The target is the YubB ferredoxin-like domain-containing protein from Bastillevirinae.

Target sequence: MGNYTGLRMKVYVKPEYRDLIKKVHEYDMEDWEDFVPEYPFLAAFAHKDRNTFIPHGSICYMPESWASWDDDTHVKTIHNGFEHSFNEKTGYWTFTCSLKNYEGEIGIFLESVASQIVQPLMPQYIEVLYEEWTSGKLYEIDTNGEIGIVGYKDYEEDF

Starting minibinder sequence: MKELNFNEQQTVTEAATEARADGKDSDEVRRRGREALAGSDNKEGVERVAERAVELLEEIEAQ

Computed backbone of the complex, before any changes:
Amino acid sequence: MGNYTGLRMKVYVKPEYRDLIKKVHEYDMEDWEDFVPEYPFLAAFAHKDRNTFIPHGSICYMPESWASWDDDTHVKTIHNGFEHSFNEKTGYWTFTCSLKNYEGEIGIFLESVASQIVQPLMPQYIEVLYEEWTSGKLYEIDTNGEIGIVGYKDYEEDF
Amino acid sequence: MKELNFNEQQTVTEAATEARADGKDSDEVRRRGREALAGSDNKEGVERVAERAVELLEEIEAQ
Repeated sequence: MGNYTGLRMKVYVKPEYRDLIKKVHEYDMEDWEDFVPEYPFLAAFAHKDRNTFIPHGSICYMPESWASWDDDTHVKTIHNGFEHSFNEKTGYWTFTCSLKNYEGEIGIFLESVASQIVQPLMPQYIEVLYEEWTSGKLYEIDTNGEIGIVGYKDYEEDF
Repeated sequence: MKELNFNEQQTVTEAATEARADGKDSDEVRRRGREALAGSDNKEGVERVAERAVELLEEIEAQ
């Protein structure tokens, strides 16, 4: 029985890839493989069985996925900015999703897709959380296009 | 010196980015970033992020 791994992002998409991400955002059941002819770098990720779950997978296994905990007001809200949203004018792209990461799909997405499309100088929030952990791994893409762990975010247990 | 948290930084940065996409000059871009978080008590932090956003946008355009 497999566990879920969550991925959530707040990133800016490079201008040359905004048309791609607009389509991915607008067509929530679109298979990434449909875009490989125009964007060959997608191929390793797009061949994975669960590729459509990024960004459109279930959110039920990410802490605060539909509602962020507000430490100041103690109110759980949806407005912590991980709604599935894309601003084609600025390239700002946000989402949260989860999937059973059987083929390492999240790692492949980060290394082969996010590393190519994310504008490295702009602010980034990239978090991966395995369902059985209480800490999410925080990643950033550097100016060389390399993904690296830059921190961890601890969560309280929900029991 | 207090830093803005990520959501505060994004609020300022996205407003600045949108103003640049609208074709505004650097003074207006900075002003739009500042105004996006006008209610903050941390005026120095907001100004710093707005100025950084101008610098980042210029650096990206130069590439």

All structures and binding changes described here are computed predictions, not experimental observations.

## Round 1

The binder edits are T13→W and T17→Y in helix 1, and L56→Y in helix 3. T13 rests against target Y12 and P123, T17 against target T90, and L56 against target L121 and M122. How does the variant bind compared with the parent sequence, the best design so far?

Prediction: It binds far more weakly, and the parent sequence stays. No reliable binding arrangement emerges, perhaps because three aromatic rings crowd sites that held smaller side chains.

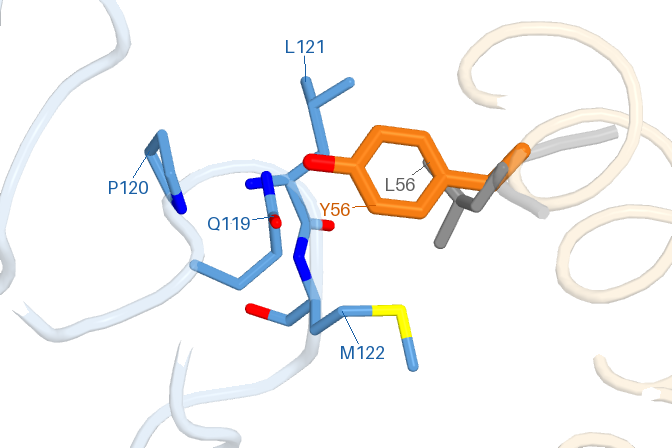
L56→Y is overlaid on the parent's pose near target Q119, P120, L121 and M122, with the old side chain gray, the new one orange and target residues blue. Dashes in these pictures mark polar contacts in a single prediction; the text counts only contacts that most of the models share.

## Round 2

The edits are F6→E in helix 1 and I60→Q in helix 3. F6 nestles among target K10, P123, Q124 and Y125, while I60 touches target Q119. Would this variant outcompete the parent sequence?

Prediction: No, it would plausibly lose by a wide margin. Its placement is uncertain, but making two hydrophobic side chains polar probably removes useful packing.

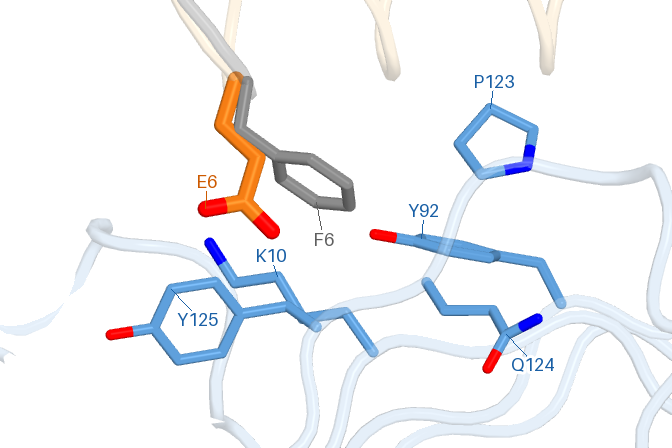
F6→E is overlaid on the parent's pose beside target K10, P123, Q124 and Y125.

## Round 3

This round combines F6→Y, Q10→Y, A21→Q and E59→M. In helix 1, F6 meets the patch around target P123, Q10 meets target Y92, and A21 meets target K89. E59, in helix 3, has no lasting contact. Are these edits bad news for binding?

Prediction: Yes, binding is expected to weaken. The variant has no dependable pose, so contacts cannot show which edit is responsible.

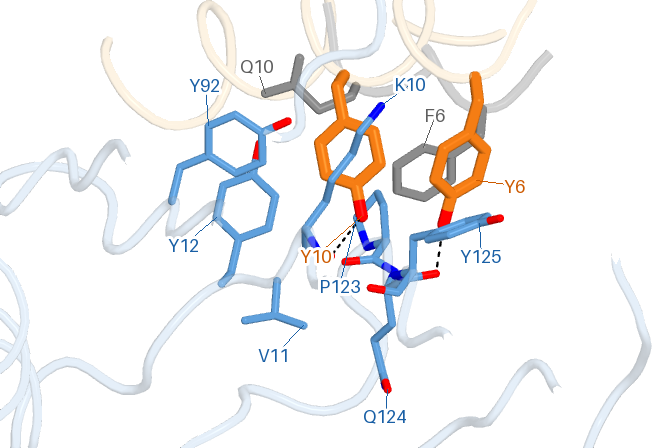
Q10→Y and F6→Y appear with target residues including K10, Y12, Y92 and P123.

## Round 4

The edits are F6→D, E14→I and T17→Y. F6 covers the target's P123 patch and T17 touches target T90. E14, also in helix 1, hydrogen-bonds to target N87 and T90, has a backbone hydrogen bond with Y12, and lies against Y92. Is the variant predicted to bind more strongly?

Prediction: No, it appears to bind much more weakly. No clear pose forms, and losing both the aromatic ring and the glutamate's hydrogen bonds is a plausible cause.

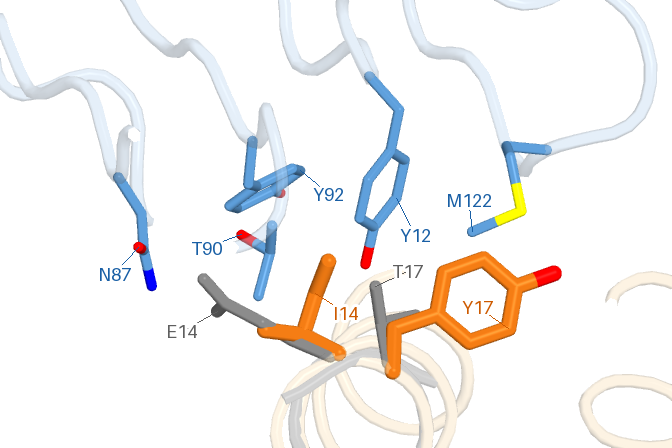
E14→I and T17→Y are overlaid on the parent's pose near target Y12, N87, T90 and Y92.

## Round 5

Here the edits are D22→N, E59→R and I60→Y. D22, in helix 1, forms a salt bridge with target K89, E59 has no regular partner, and I60 touches target Q119. How does the variant's binding compare with that of the parent sequence?

Prediction: It binds more weakly. Its position on the target is unresolved, leaving the effects of altered charge and added bulk unclear.

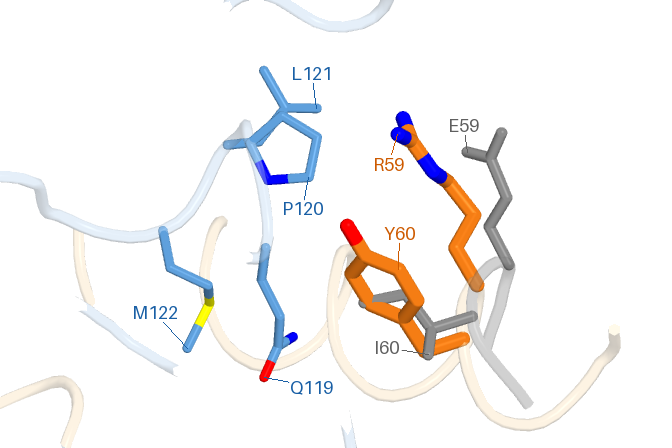
I60→Y and E59→R are shown with target Q119, P120, L121 and M122.

## Round 6

The single edit D22→G removes the side chain that pairs with target K89. Would this variant outcompete the parent sequence?

Prediction: Plausibly not; they look evenly matched, and the starting design stays. G22 makes no lasting contact, suggesting that the salt bridge adds little, as is common for ion pairs exposed to water.

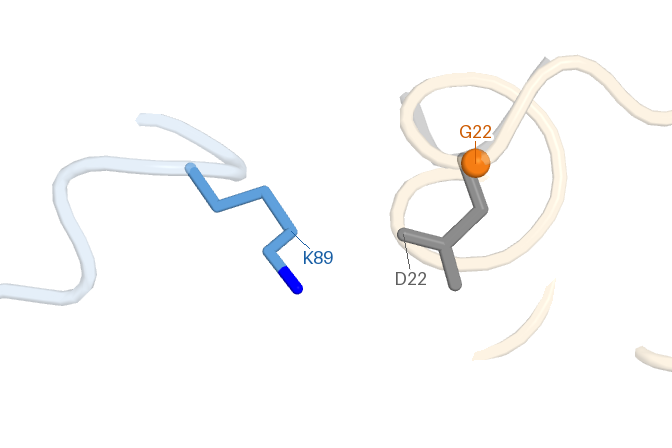
D22→G is shown beside target K89.

## Round 7

T11→I changes a helix 1 residue that makes no consistent contact with the target. Is it bad news for binding?

Prediction: No, it is good news for modelled binding, and T11→I joins the parent sequence. I11 also stays off the target, but binder Q10 gains a hydrogen bond to target Y12 and binder L57 now meets target M122. Isoleucine suits a helix better than threonine does, so it may help indirectly by steadying helix 1.

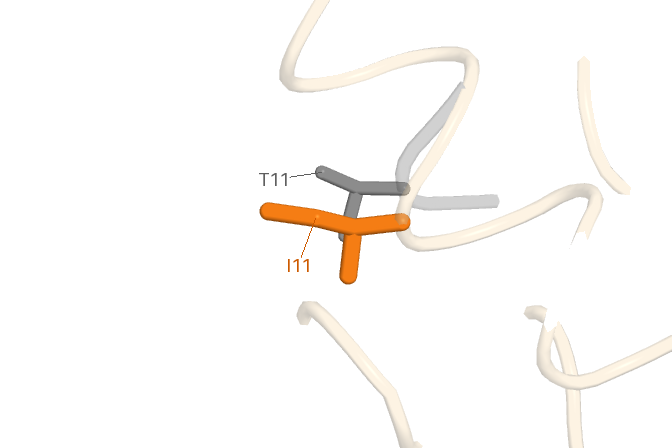
T11→I is shown with no target residue near enough to draw.

## Round 8

The edits are N5→D and I60→L. N5 sits in a loop with no stable target contact, while I60 now lies against target Q119, L121 and M122. Is the variant predicted to bind more strongly?

Prediction: Yes, it appears to, and both edits are kept. L60 touches the same residues and D5 gains no partner, so the contacts do not explain the improvement. Leucine may fit more comfortably, or aspartate may stabilize the start of helix 1.

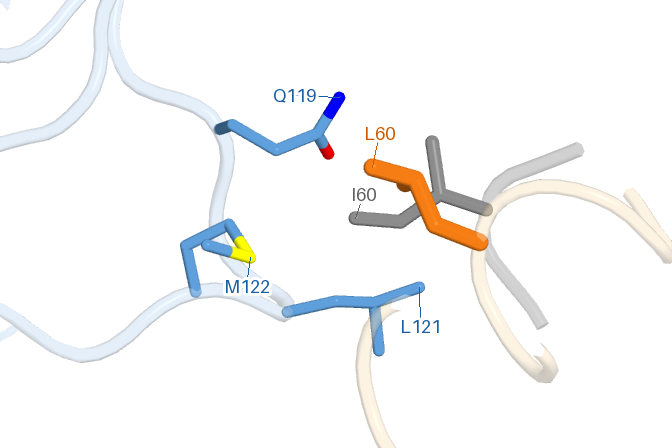
I60→L appears with target Q119, L121 and M122.

## Round 9

This round combines Q9→T, T17→I and L56→E. In the current parent sequence, Q9 in helix 1 has no regular partner, T17 touches target Y12 and T90, and L56 touches target P123. How does the variant bind by comparison?

Prediction: It binds more tightly, and all three edits carry forward. T9 reaches target P123, I17 adds target Y92 and M122, and E56 lies along target L121 and M122. Binder Q10 gains target K10 but gives up P123 and its hydrogen bond to Y12, and binder T13 also leaves target Y12. Broader hydrophobic packing by I17 may contribute, though no edit is tested alone.

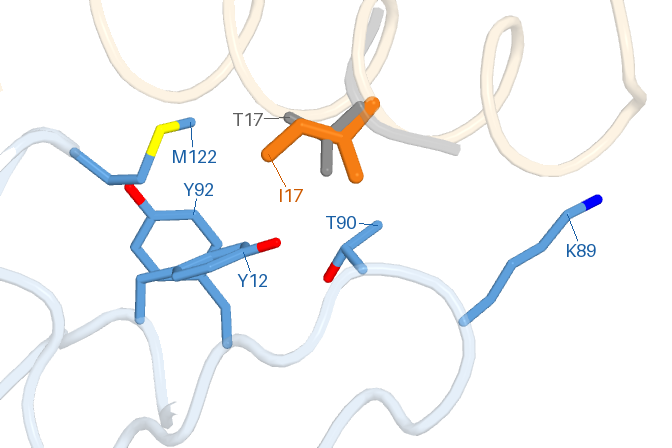
T17→I is shown among target Y12, K89, T90, Y92 and M122.

## Round 10

The edits are F6→E, Q10→L and T13→V. F6 now contacts target K10, F82, P123, Q124 and Y125. Q10 meets target K10 and Y92, and T13 meets target P123. Would this variant outcompete the parent sequence?

Prediction: No, it would plausibly lose heavily. E6 retains only target Y125, while L10 spreads onto target P123, Q124 and Y125, and V13 adds target Y92. Binder E14 and E18 gain salt bridges to target K10 and K89, respectively, but helix 3 sheds contacts. The gains probably cannot replace the lost packing, including that of the phenyl ring.

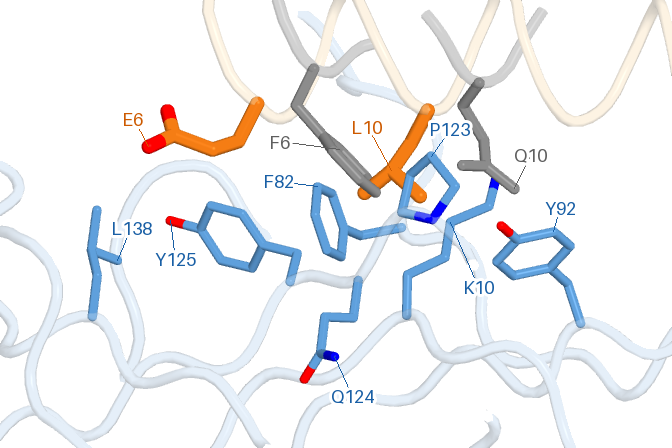
Q10→L and F6→E appear with target residues including K10, F82, Y92, P123 and Y125.

## Round 11

F6→E is paired with I17→W. F6 occupies the target's P123 patch, and I17 sits against target Y12, T90, Y92 and M122. Is this pair bad news for binding?

Prediction: Yes, very bad news: computed binding falls sharply, with no trustworthy pose. The loss matches the other F6→E variants, though tryptophan may also be too large for its site.

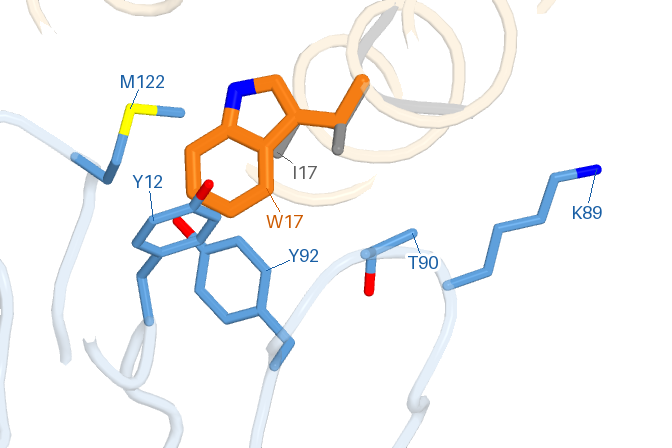
I17→W is overlaid on the parent's pose near target Y12, T90, Y92 and M122.

## Round 12

T13→V alone swaps a hydroxyl for a methyl group on a side chain touching target P123. Is the variant predicted to bind more strongly?

Prediction: No, it appears to bind more weakly. V13 still touches target P123, but neighboring binder E14 loses its hydrogen bond to target T90 and gains a salt bridge to target K10. Since valine and threonine are similar in shape, the hydroxyl may support the local polar arrangement.

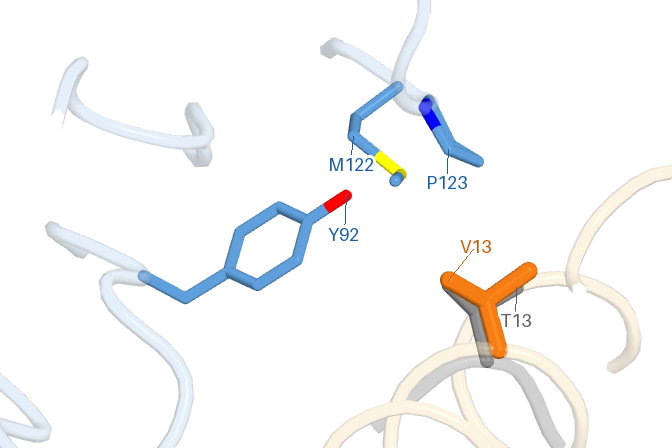
T13→V is shown with target Y92, M122 and P123.

## Round 13

The edits are T13→V, L37→M, E59→R and L60→I. T13 touches target P123, the loop residue L37 has no stable contact, E59 now meets target L121, and L60 meets target Y12, Q119, L121 and M122. How does the variant bind compared with the parent sequence?

Prediction: It binds more weakly. V13 keeps its partner and M37 finds none, while R59 only grazes target L121 and I60 loses target Y12 and L121. Binder E14 again loses its hydrogen bond to target T90. T13→V could account for the decline, possibly along with thinner helix 3 packing.

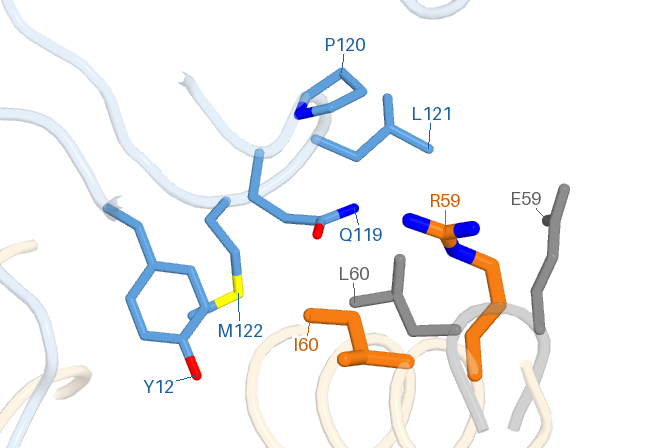
L60→I and E59→R appear near target Y12, Q119, L121 and M122.

## Round 14

This round pairs F6→L with E59→F. F6 fills the patch around target P123, and E59 rests on target L121. Would the variant outcompete the parent sequence?

Prediction: No, it would plausibly fall far behind. No convincing pose emerges. Hydrophobicity alone may be insufficient at binder position 6, although E59→F could share the blame.

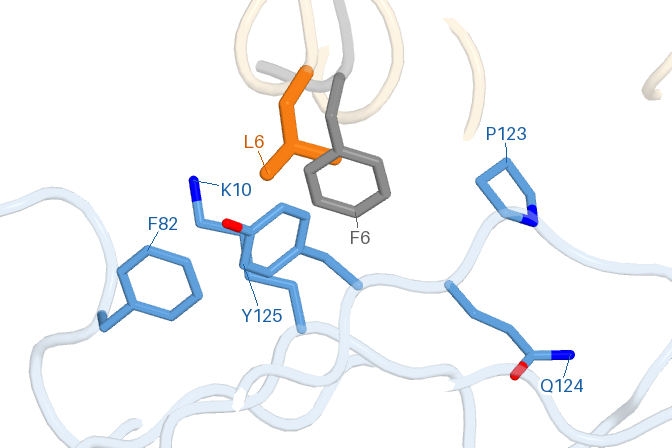
F6→L is shown among target K10, F82, P123, Q124 and Y125.

## Round 15

The edits are Q10→F, E14→L, E56→V and L60→H. Q10 touches target K10 and Y92, while E14 hydrogen-bonds to target T90 and leans on Y92. E56 and L60 share target L121 and M122, with L60 also reaching target Y12 and Q119. Are these edits bad news for binding?

Prediction: Yes, modelled binding weakens. The binder shifts: F10 keeps the same partners, L14 touches target T90 without a hydrogen bond, V56 trades target L121 for Q119, and H60 leaves target L121 and M122 for P15. Binder E18 and E59 also lose contacts. The missing hydrogen bond and the retreat from target L121 may both matter.

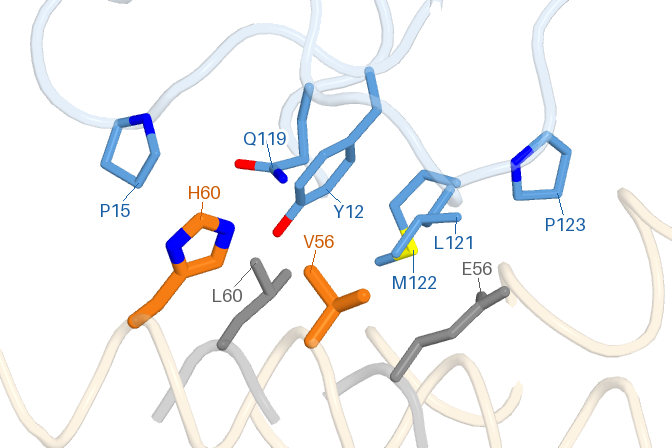
L60→H and E56→V appear near target Y12, P15, Q119, L121 and M122.

## Round 16

Here the edits are E14→D, I17→V and E56→L. E14 engages target T90 and Y92, I17 touches both plus target Y12 and M122, and E56 meets target L121 and M122. Is the variant predicted to bind more strongly?

Prediction: No, it appears weaker. D14 hydrogen-bonds to target Y12 and T90 but leaves Y92, V17 retains only target T90, and L56 keeps the same partners. Elsewhere, binder N7 gains a hydrogen bond to target K10 and binder L60 loses target L121. The shorter side chains at 14 and 17 probably lack the reach to pack well.

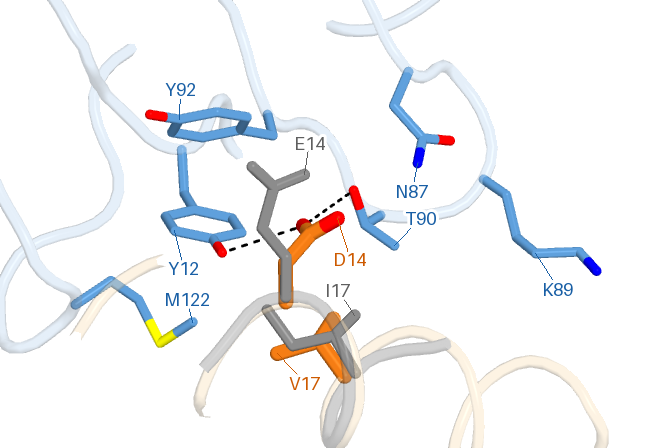
E14→D and I17→V are shown near target Y12, N87, T90, Y92 and M122.

## Round 17

The edits are N7→T and V12→I in helix 1, and A50→V and E59→I in helix 3. N7 only brushes target K10, N80 and F82, V12 and A50 have no regular partners, and E59 rests on target L121. How does the variant bind compared with the parent sequence?

Prediction: It binds more tightly, and all four edits are kept. T7, I12 and V50 make no lasting target contact and I59 just grazes target L121, so the contacts leave the gain unexplained. Better packing within the binder is one possibility.

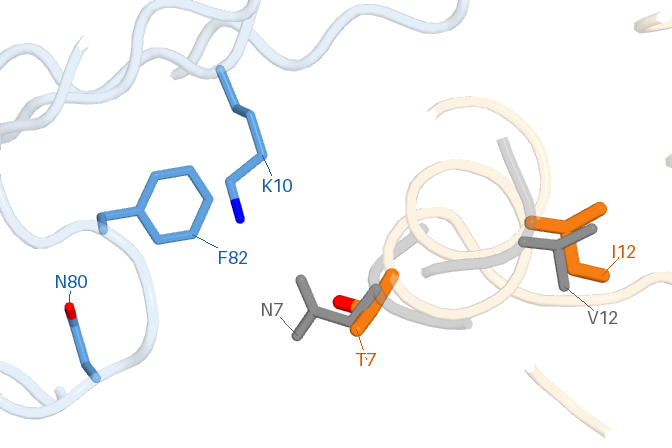
N7→T and V12→I appear with target K10, N80 and F82.

## What this target wants

The round 17 variant is the best design overall, with a confidently modelled interface and predicted binding far better than at the start. It carries N5→D, N7→T, Q9→T, T11→I, V12→I, T17→I, A50→V, L56→E, E59→I and I60→L.

Final sequence: MKELDFTETQIITEAAIEARADGKDSDEVRRRGREALAGSDNKEGVERVVERAVEELEILEAQ

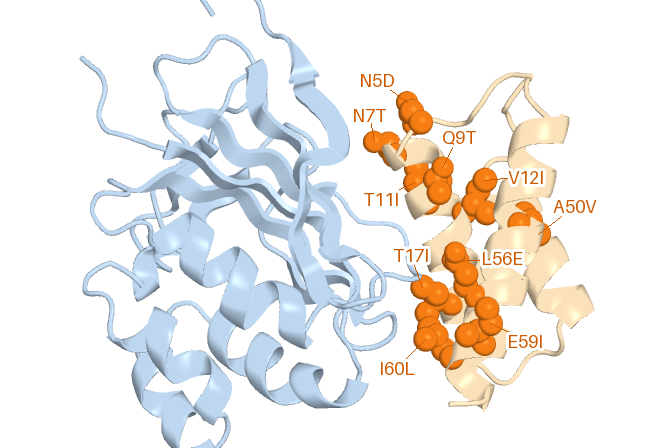
The final complex shows the target in pale blue and the binder in pale orange, with side chains that differ from the start as orange spheres.

The predictions favor an interface carried mainly by binder helix 1. They favor phenylalanine at 6 against target K10, P123, Q124 and Y125: every variant replacing it fares worse, although each has other edits too. Beside target P123, threonine is preferred to valine at 13. Glutamate at 14 has the length and polarity to hydrogen-bond with target N87 and T90 while resting on Y92, and a medium-sized hydrophobe, isoleucine, suits 17 against target Y12, T90 and Y92. Binder T9 and Q10 add contacts along this face. Binder E18, A21 and D22 surround target K89, though the D22 salt bridge looks dispensable.

On helix 3, the predictions favor leucine at 60 against target Q119, L121 and M122, supported by binder E56 and L57. Positions outside the interface can also help, as T11→I suggests.

The changes to avoid, judging mostly from combined edits, are replacing binder F6, especially with an acid, making E14 shorter or nonpolar, shrinking I17, and placing bulky rings at 10, 13, 17 or 60.